# Substitutions in a nanobody against a Gimesia zinc-finger protein

The target is a transcription factor zinc-finger domain-containing protein from Gimesia, possibly a single domain of it: MFYYIEELCPICRTGLIGFRMCSDNKTIALLCDECGSVWLNFEEISVESALFPESPEYYVEQLQSSLALSTGAKWATKDEIDTAGFTNLIAGESDSISD

The starting nanobody, numbered sequentially along its chain, is: QVQLVESGGGSVQAGGSLRLSCAASGNIDRIFRMGWFRQAPGKEREGVAALWVVPGPTYYADSVKGRFTVSLDNAKNTVYLQMNSLKPEDTALYYCAAAVPGRGFDFDIFGRYNYWGQGTQVTVSA

The predicted pose of the binder on its target:
Amino acid sequence: MFYYIEELCPICRTGLIGFRMCSDNKTIALLCDECGSVWLNFEEISVESALFPESPEYYVEQLQSSLALSTGAKWATKDEIDTAGFTNLIAGESDSISD
Amino acid sequence: QVQLVESGGGSVQAGGSLRLSCAASGNIDRIFRMGWFRQAPGKEREGVAALWVVPGPTYYADSVKGRFTVSLDNAKNTVYLQMNSLKPEDTALYYCAAAVPGRGFDFDIFGRYNYWGQGTQVTVSA
């Protein structure tokens, strides 16, 4: 199950922005499912605040963690989002988007 | 609905320089990333350089880092590849490619390009 926030991706204008459990298995970042733009501040989703981490690991220095599937990162589960305290930011869910 | 036309290929001696151009036309406002690829005879096509259409980082294959520079002129809808210090192993057919949004984001910067040009030949002699 893929969980997403209310804002559409401002970079590609169609992507859903999902909760990404990073490779450290504790940090959640925001990741567009269509273009791969990344946000760390859940209250500011803009072109200017977007990050484009380096291929292929998608390492983010500010988090000291990676977002790529190959590093063990994945779309966060409902329980992981709840535990991180972001339950109120979930705007919807989809079962057709997966790693 | 997106057309990409490469130009600027040719023959040069090792150590020389070339600048490739890729003009994009059609429904280009959905493009979020552009890249350059190359294919030598008998080899698989490989990524060379890529950039995001919004201001952001550029990416290069290790074999070209420090020698090649990718850039974008938004006013002309044209992406460039400046190739310096060319080597015989850079000889290949060079393709421009463009990515538009779609399901299944690929963490490989050189994966999932939707539109491709016909290519321009670069030949580097010893």

Every structure and outcome here reflects a computer model's prediction of the interface, and none comes from an experiment.

Variant 1. The nanobody receives Trp52Tyr in CDR2 and Phe107Leu in CDR3, and predicted affinity is much lower than for the starting design, the initial baseline. In that baseline, Trp52 rests against target Cys35 and Phe52, while Phe107 nestles among target Arg20, Leu31, Tyr58, Leu67 and Ala68. The variant cannot be placed reliably on the target. Shrinking both aromatic side chains probably sacrifices buried surface, though their separate effects are unknown.

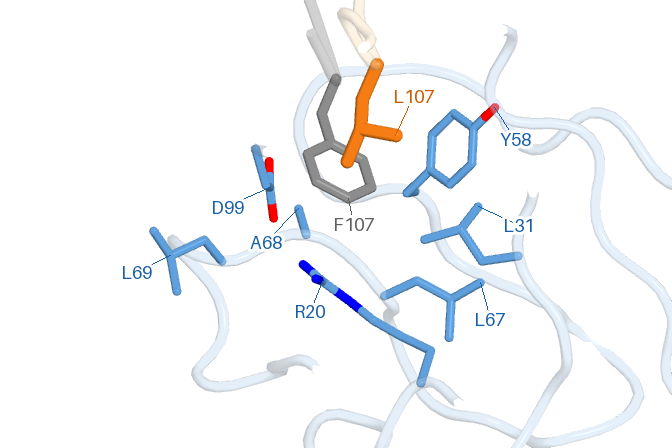
Phe107Leu near target Arg20, Leu31, Tyr58, Leu67 and Ala68, with the old side chain gray, the new one orange and target residues blue. Each close-up shows one of several predicted models, with close polar atoms joined by dashes; the text follows the consensus of the predictions, so the two can differ.

Variant 2. Combining Pro101Arg and Phe107His in CDR3 gives much lower predicted affinity. The nanobody's Pro101 normally contacts target Cys12 and Glu34, but the model finds no dependable binding arrangement for this variant. Arginine is longer and more flexible than proline, and histidine brings polar atoms to a largely hydrophobic patch. Either could be responsible.

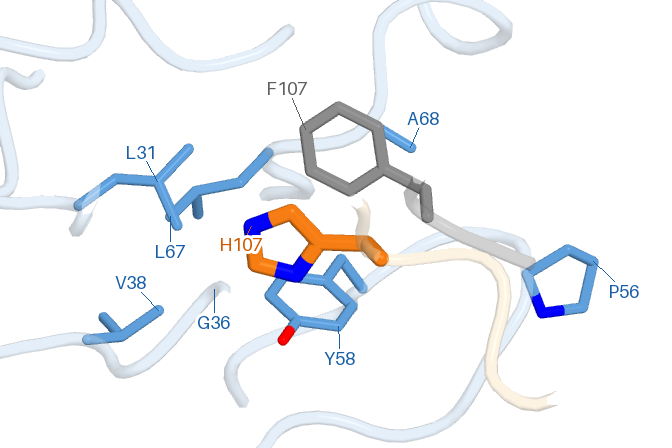
Phe107His, overlaid on the baseline pose, with target Leu31, Tyr58, Leu67 and Ala68.

Variant 3. With Gly102Asp in CDR3, predicted affinity is lower. The glycine's backbone hydrogen bond to target Glu34 disappears, and the aspartate only grazes target Asp33 and Glu34. A negative charge beside these acidic residues is plausibly repelled.

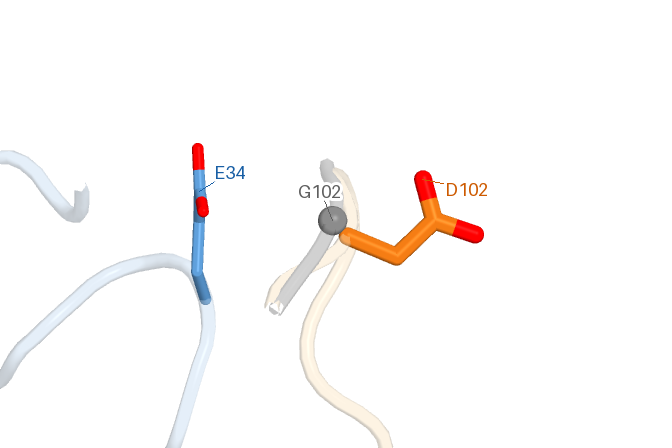
Gly102Asp beside target Glu34.

Variant 4. Ile28Thr in CDR1 and Ala99Ser in CDR3 together lower predicted affinity. Neither position touches the target consistently, before or after, and the nanobody's Pro55 even gains contact with target Phe52. The contacts do not explain the decline, although more polar residues might alter how the loops are supported.

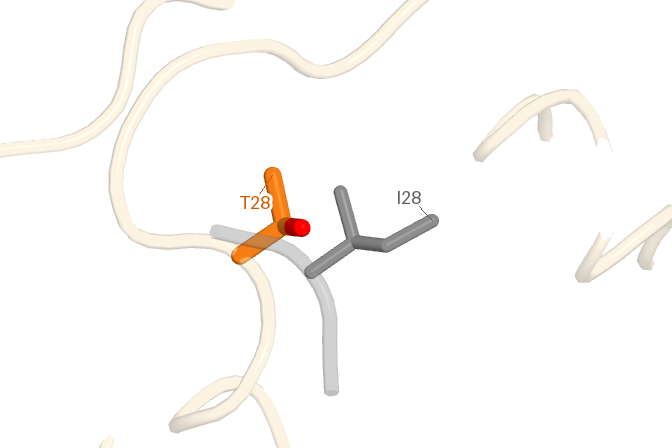
Ile28Thr, with no target residue close enough to be drawn.

Variant 5. Gly102Ser yields higher predicted affinity and becomes the baseline. Like aspartate, serine loses the hydrogen bond to target Glu34 and only brushes Asp33 and Glu34, so that bond appears dispensable. Elsewhere, the nanobody's Gly104 gains a backbone-to-backbone hydrogen bond with target Asp33, and its Pro55 settles against target Val47 and Phe52. The benefit may be indirect: a small, neutral side chain could restrain the loop without adding charge near the acidic patch.

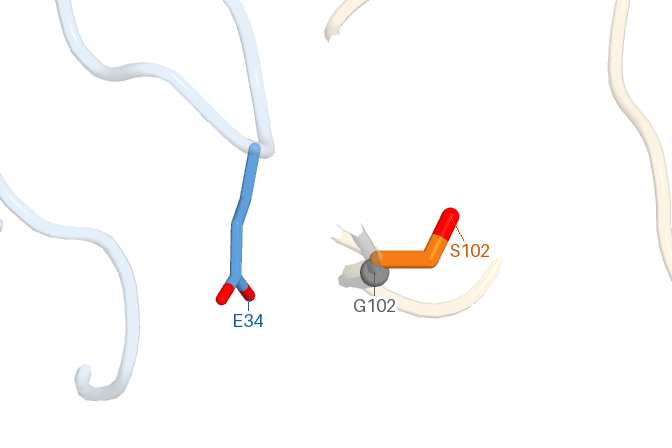
Gly102Ser beside target Glu34.

Variant 6. After Tyr59Lys in CDR2, predicted affinity is much lower than for the new baseline. Tyrosine lies against target Glu54. Lysine keeps that contact and adds a salt bridge to it, plus a hydrogen bond to the backbone of target Phe52. Those additions do not account for the loss. Perhaps the broad, rigid ring is worth more than a charge pair, which must compete with water.

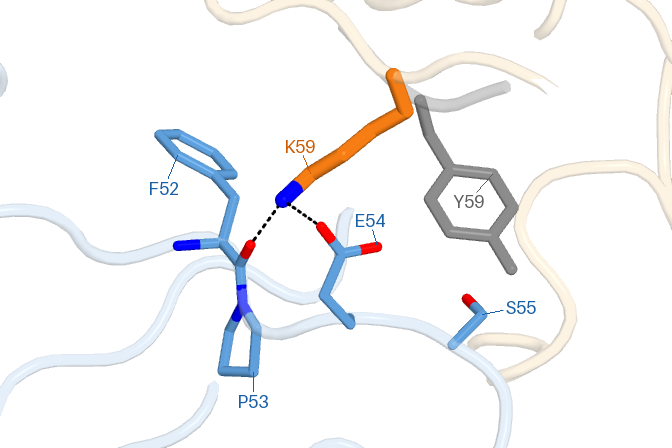
Tyr59Lys with target Phe52, Pro53, Glu54 and Ser55.

Variant 7. Pairing Tyr59Leu with Arg103His in CDR3 also leaves predicted affinity much lower. Leucine hardly reaches target Glu54. Histidine stays against target Ile97 and touches Glu34, but replaces arginine's hydrogen bond to target Ser96 with one to Asp33. The nanobody's Pro55 also leaves target Val47 and Phe52. The result fits a need for tyrosine's ring, though the histidine may contribute.

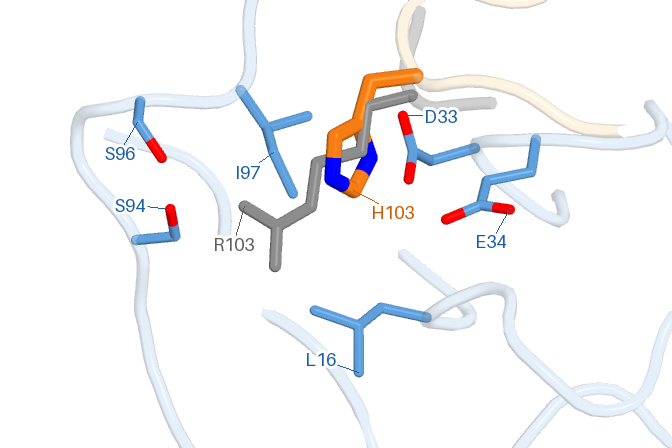
Arg103His with target Asp33, Glu34, Ser96 and Ile97.

Variant 8. Pro55Val in CDR2 leaves predicted affinity essentially unchanged, and the baseline keeps proline. Both side chains touch target Val47 and Phe52. Valine is similarly compact and nonpolar, which suggests that this surface does not specifically need proline's ring.

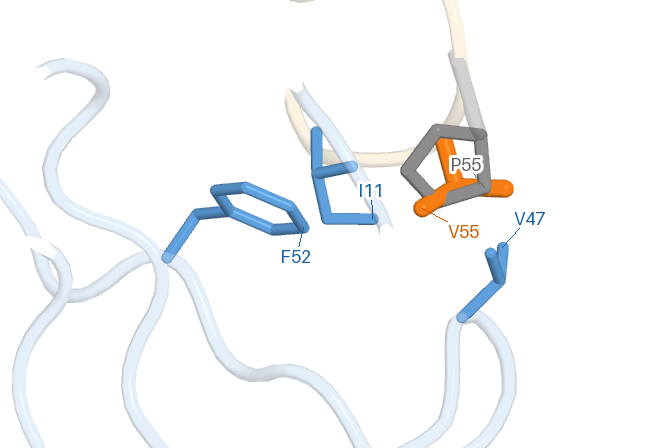
Pro55Val with target Ile11, Val47 and Phe52.

Variant 9. When Pro101Trp and Phe105His are introduced into CDR3, predicted affinity is much lower. In the baseline, the nanobody's Phe105 lies along target Asp33, Glu34, Cys35 and Gly36, reaches Tyr58, and shares a backbone hydrogen bond with Asp33. The variant's placement is too uncertain to assign contacts. Tryptophan might crowd the space that proline fills beside target Cys12 and Glu34, or histidine might be too polar to replace the phenyl ring.

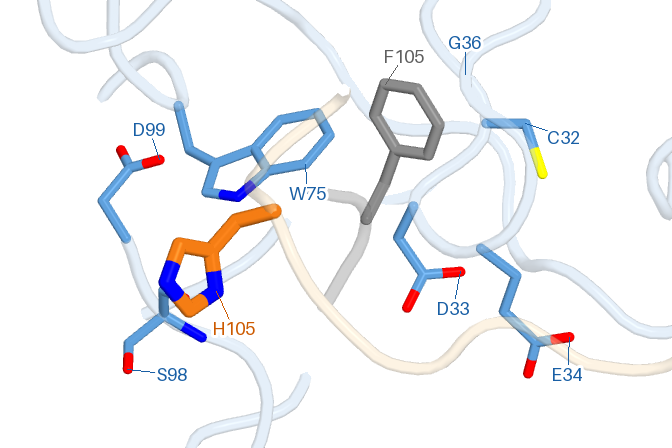
Phe105His with target Cys32, Asp33, Glu34 and Gly36.

Variant 10. Phe107Met alone makes predicted affinity much lower. Methionine retains contact with target Tyr58 and Ala68, but loses Arg20, Leu31, Leu67 and the backbone hydrogen bond to Ser55. Meanwhile, the nanobody's Arg103 abandons target Ser96 and Ile97 for a salt bridge with Asp33. Since methionine is also hydrophobic, this site seems to depend on the shape of the phenyl ring as well as its nonpolar character.

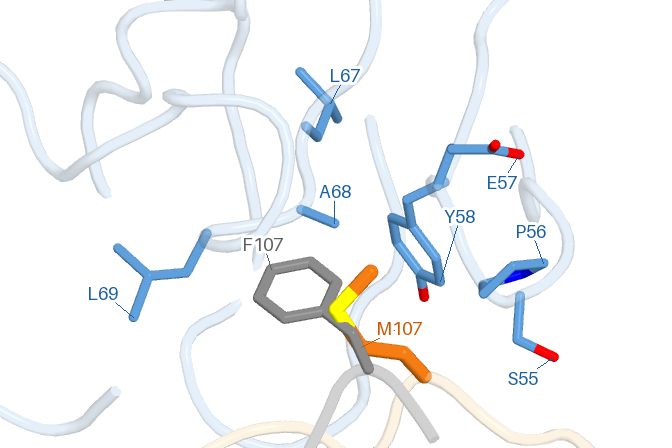
Phe107Met with target Ser55, Tyr58, Leu67 and Ala68.

Variant 11. For Phe105Leu, predicted affinity is lower. Leucine still touches target Asp33, Glu34 and Gly36 and picks up Leu31, but gives up Cys35, Tyr58 and the backbone hydrogen bond with Asp33. The nanobody's Arg103 again trades its bond to target Ser96 for a salt bridge with Asp33, and its Pro55 loses its target contacts. A branched side chain apparently cannot span this surface as a flat ring does.

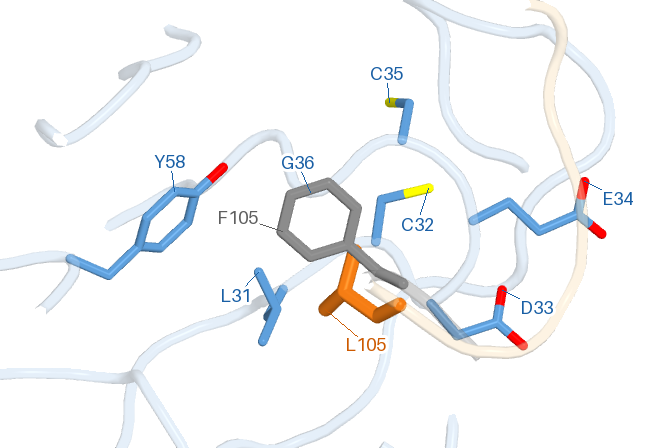
Phe105Leu with target Leu31, Asp33, Glu34, Cys35, Gly36 and Tyr58.

Variant 12. Phe32Arg in CDR1 results in lower predicted affinity. Phenylalanine rests on target Cys35, whereas arginine turns to target Ile11 and hydrogen-bonds to its backbone. The nanobody's Arg30 gains a salt bridge with target Glu34, but its Asp29 loses a backbone hydrogen bond to target Arg13, and its Pro55 slips off target Val47 and Phe52. The new polar interactions seem a poor exchange for the original nonpolar fit.

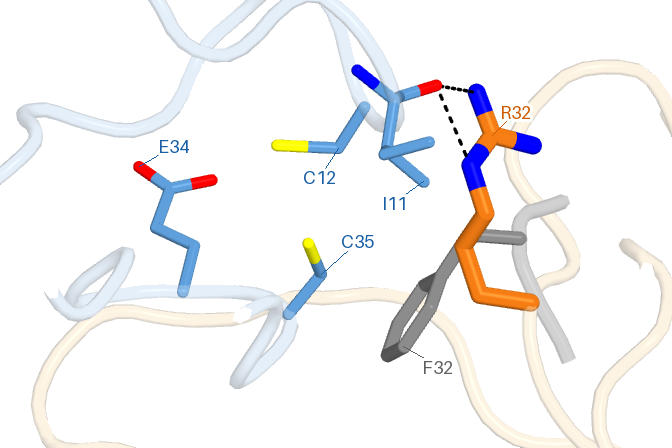
Phe32Arg with target Ile11, Cys12, Glu34 and Cys35.

Variant 13. With Pro57Lys in CDR2, predicted affinity is about the same, so the baseline stands. Lysine contacts target Phe52 as proline does, perhaps through the hydrocarbon part of its side chain. The nanobody's Pro55 and Phe105 lose touch with target Val47 and Asp33, respectively, at no evident cost. Position 57 appears fairly tolerant.

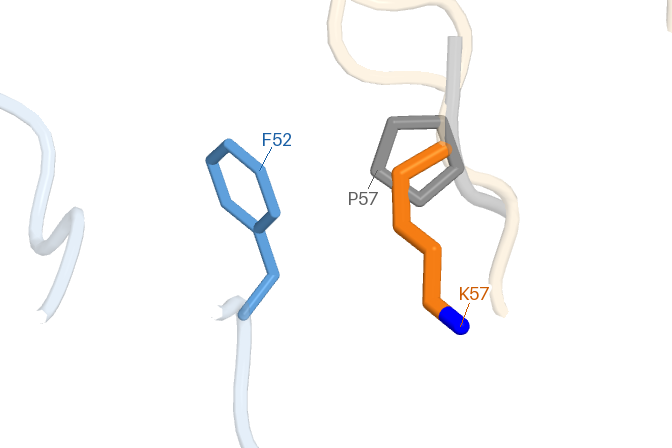
Pro57Lys beside target Phe52.

Variant 14. Pro57Val and Gly104Asn together give higher predicted affinity, and both join Gly102Ser in the baseline. Valine preserves the nonpolar contact with target Phe52. Asparagine, in CDR3, keeps glycine's backbone hydrogen bond with target Asp33 and adds a hydrogen bond to the backbone of Ser98, near the target's C-terminus. This extra attachment is a plausible source of the gain, but neither substitution is tested alone.

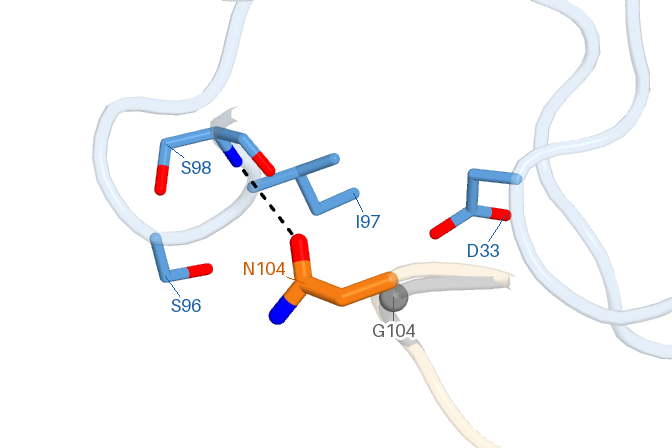
Gly104Asn with target Asp33, Ser96, Ile97 and Ser98.

Variant 15. Tyr59Val combined with Phe107Leu brings predicted affinity much lower than the updated baseline. There, the nanobody's Tyr59 contacts target Glu54 and hydrogen-bonds to the backbone of Ser55, while its Phe107 occupies the patch around target Leu31 and Tyr58. The variant has no trustworthy modelled position. Losing either ring could matter, since each position has already proved sensitive to a single substitution.

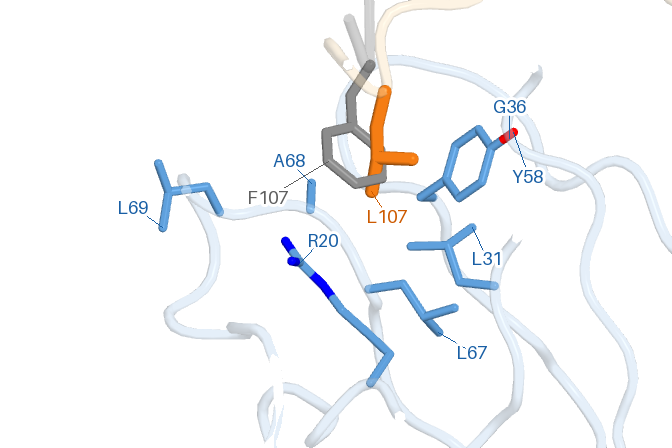
Phe107Leu with target Arg20, Leu31, Tyr58, Leu67 and Ala68.

Variant 16. With Trp52Tyr and the CDR3 substitution Arg112Lys, predicted affinity is much lower. Tyrosine keeps tryptophan's contact with target Phe52 but no longer reaches Cys35, and neither residue at nanobody position 112 engages the target steadily. The smaller ring is the more visible explanation, although an indirect effect of the lysine cannot be excluded.

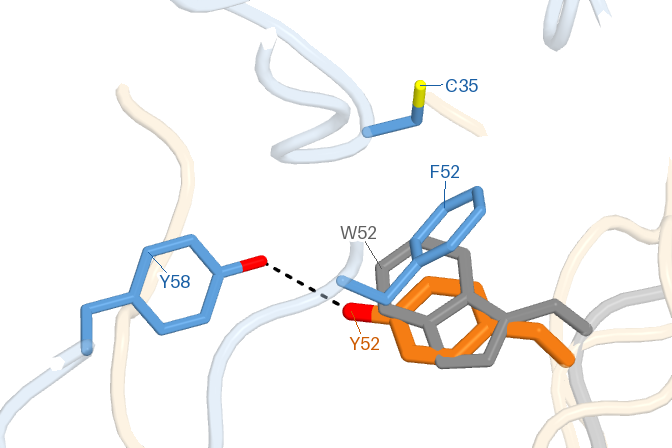
Trp52Tyr with target Cys35, Phe52 and Tyr58.

Variant 17. Pro55Ser leads to much lower predicted affinity. Where proline sits against target Val47 and Phe52, serine merely skims them and Ile11. The nanobody's Tyr59 also loses its hydrogen bond to the backbone of target Ser55. Given that valine is tolerated in the earlier baseline, serine is probably too small and polar for this hydrophobic surface.

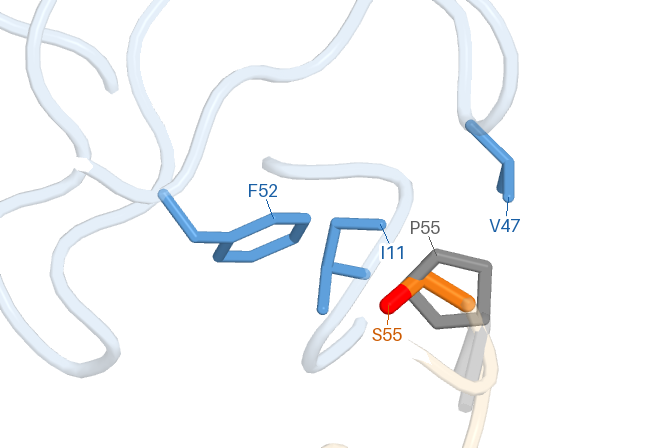
Pro55Ser with target Ile11, Val47 and Phe52.

Variant 18. Trp52Leu together with Asp108Leu in CDR3 produces much lower predicted affinity. In the baseline, Trp52 spans target Cys35 and Phe52, while Asp108 makes only glancing contact with target Ser55. The model cannot settle on a convincing complex for the variant. Leucine may be too small to stand in for tryptophan, and removing the aspartate might disturb the loop, but the effects cannot be separated.

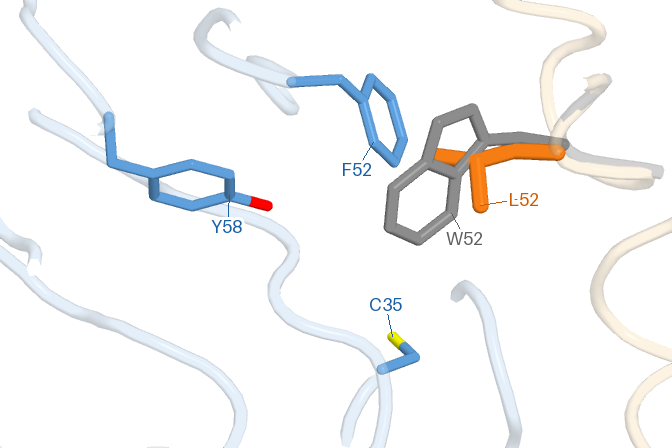
Trp52Leu, overlaid on the baseline pose, with target Cys35, Phe52 and Tyr58.

The best design overall is variant 14, which carries Pro57Val, Gly102Ser and Gly104Asn. Its interface is modelled with confidence, and its predicted affinity is much higher than that of the starting nanobody.

Its sequence is: QVQLVESGGGSVQAGGSLRLSCAASGNIDRIFRMGWFRQAPGKEREGVAALWVVPGVTYYADSVKGRFTVSLDNAKNTVYLQMNSLKPEDTALYYCAAAVPSRNFDFDIFGRYNYWGQGTQVTVSA

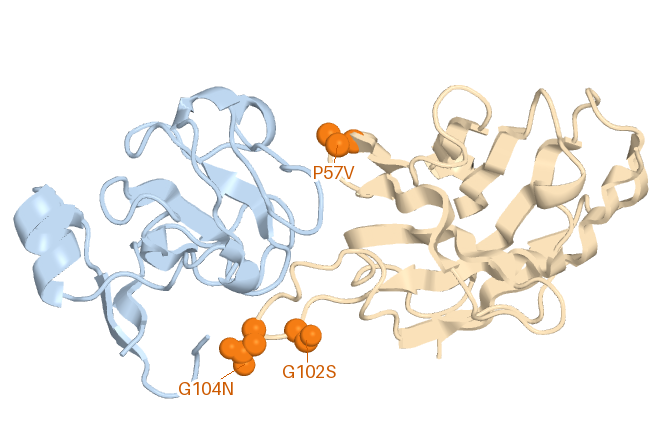
The whole final complex, with the target pale blue, the nanobody pale orange and the side chains that differ from the start as orange spheres.

For this target, the predictions favor an interface built on aromatic side chains. In CDR3, they favor Phe107 against target Arg20, Leu31, Tyr58, Leu67 and Ala68, and Phe105 across target Glu34, Cys35, Gly36 and Tyr58. They also favor Phe32 on target Cys35 and Tyr59 beside target Glu54. The nanobody's Trp52 and Pro101 look worth keeping, though they are only ever replaced alongside another substitution.

At target Val47 and Phe52, the predictions prefer a compact nonpolar residue in nanobody position 55, either proline or valine, while position 57 is more permissive. Near target Asp33 and Glu34, they favor a small, neutral serine at nanobody position 102. The best design also uses Arg103 and Asn104 to hydrogen-bond to target Ser96 and Ser98, although their individual contributions are unresolved.

The predictions argue against placing negative charge beside target Asp33 and Glu34, putting a small polar residue at nanobody position 55, or exchanging the interface's aromatic rings for aliphatic or charged side chains, even when the exchange creates a salt bridge.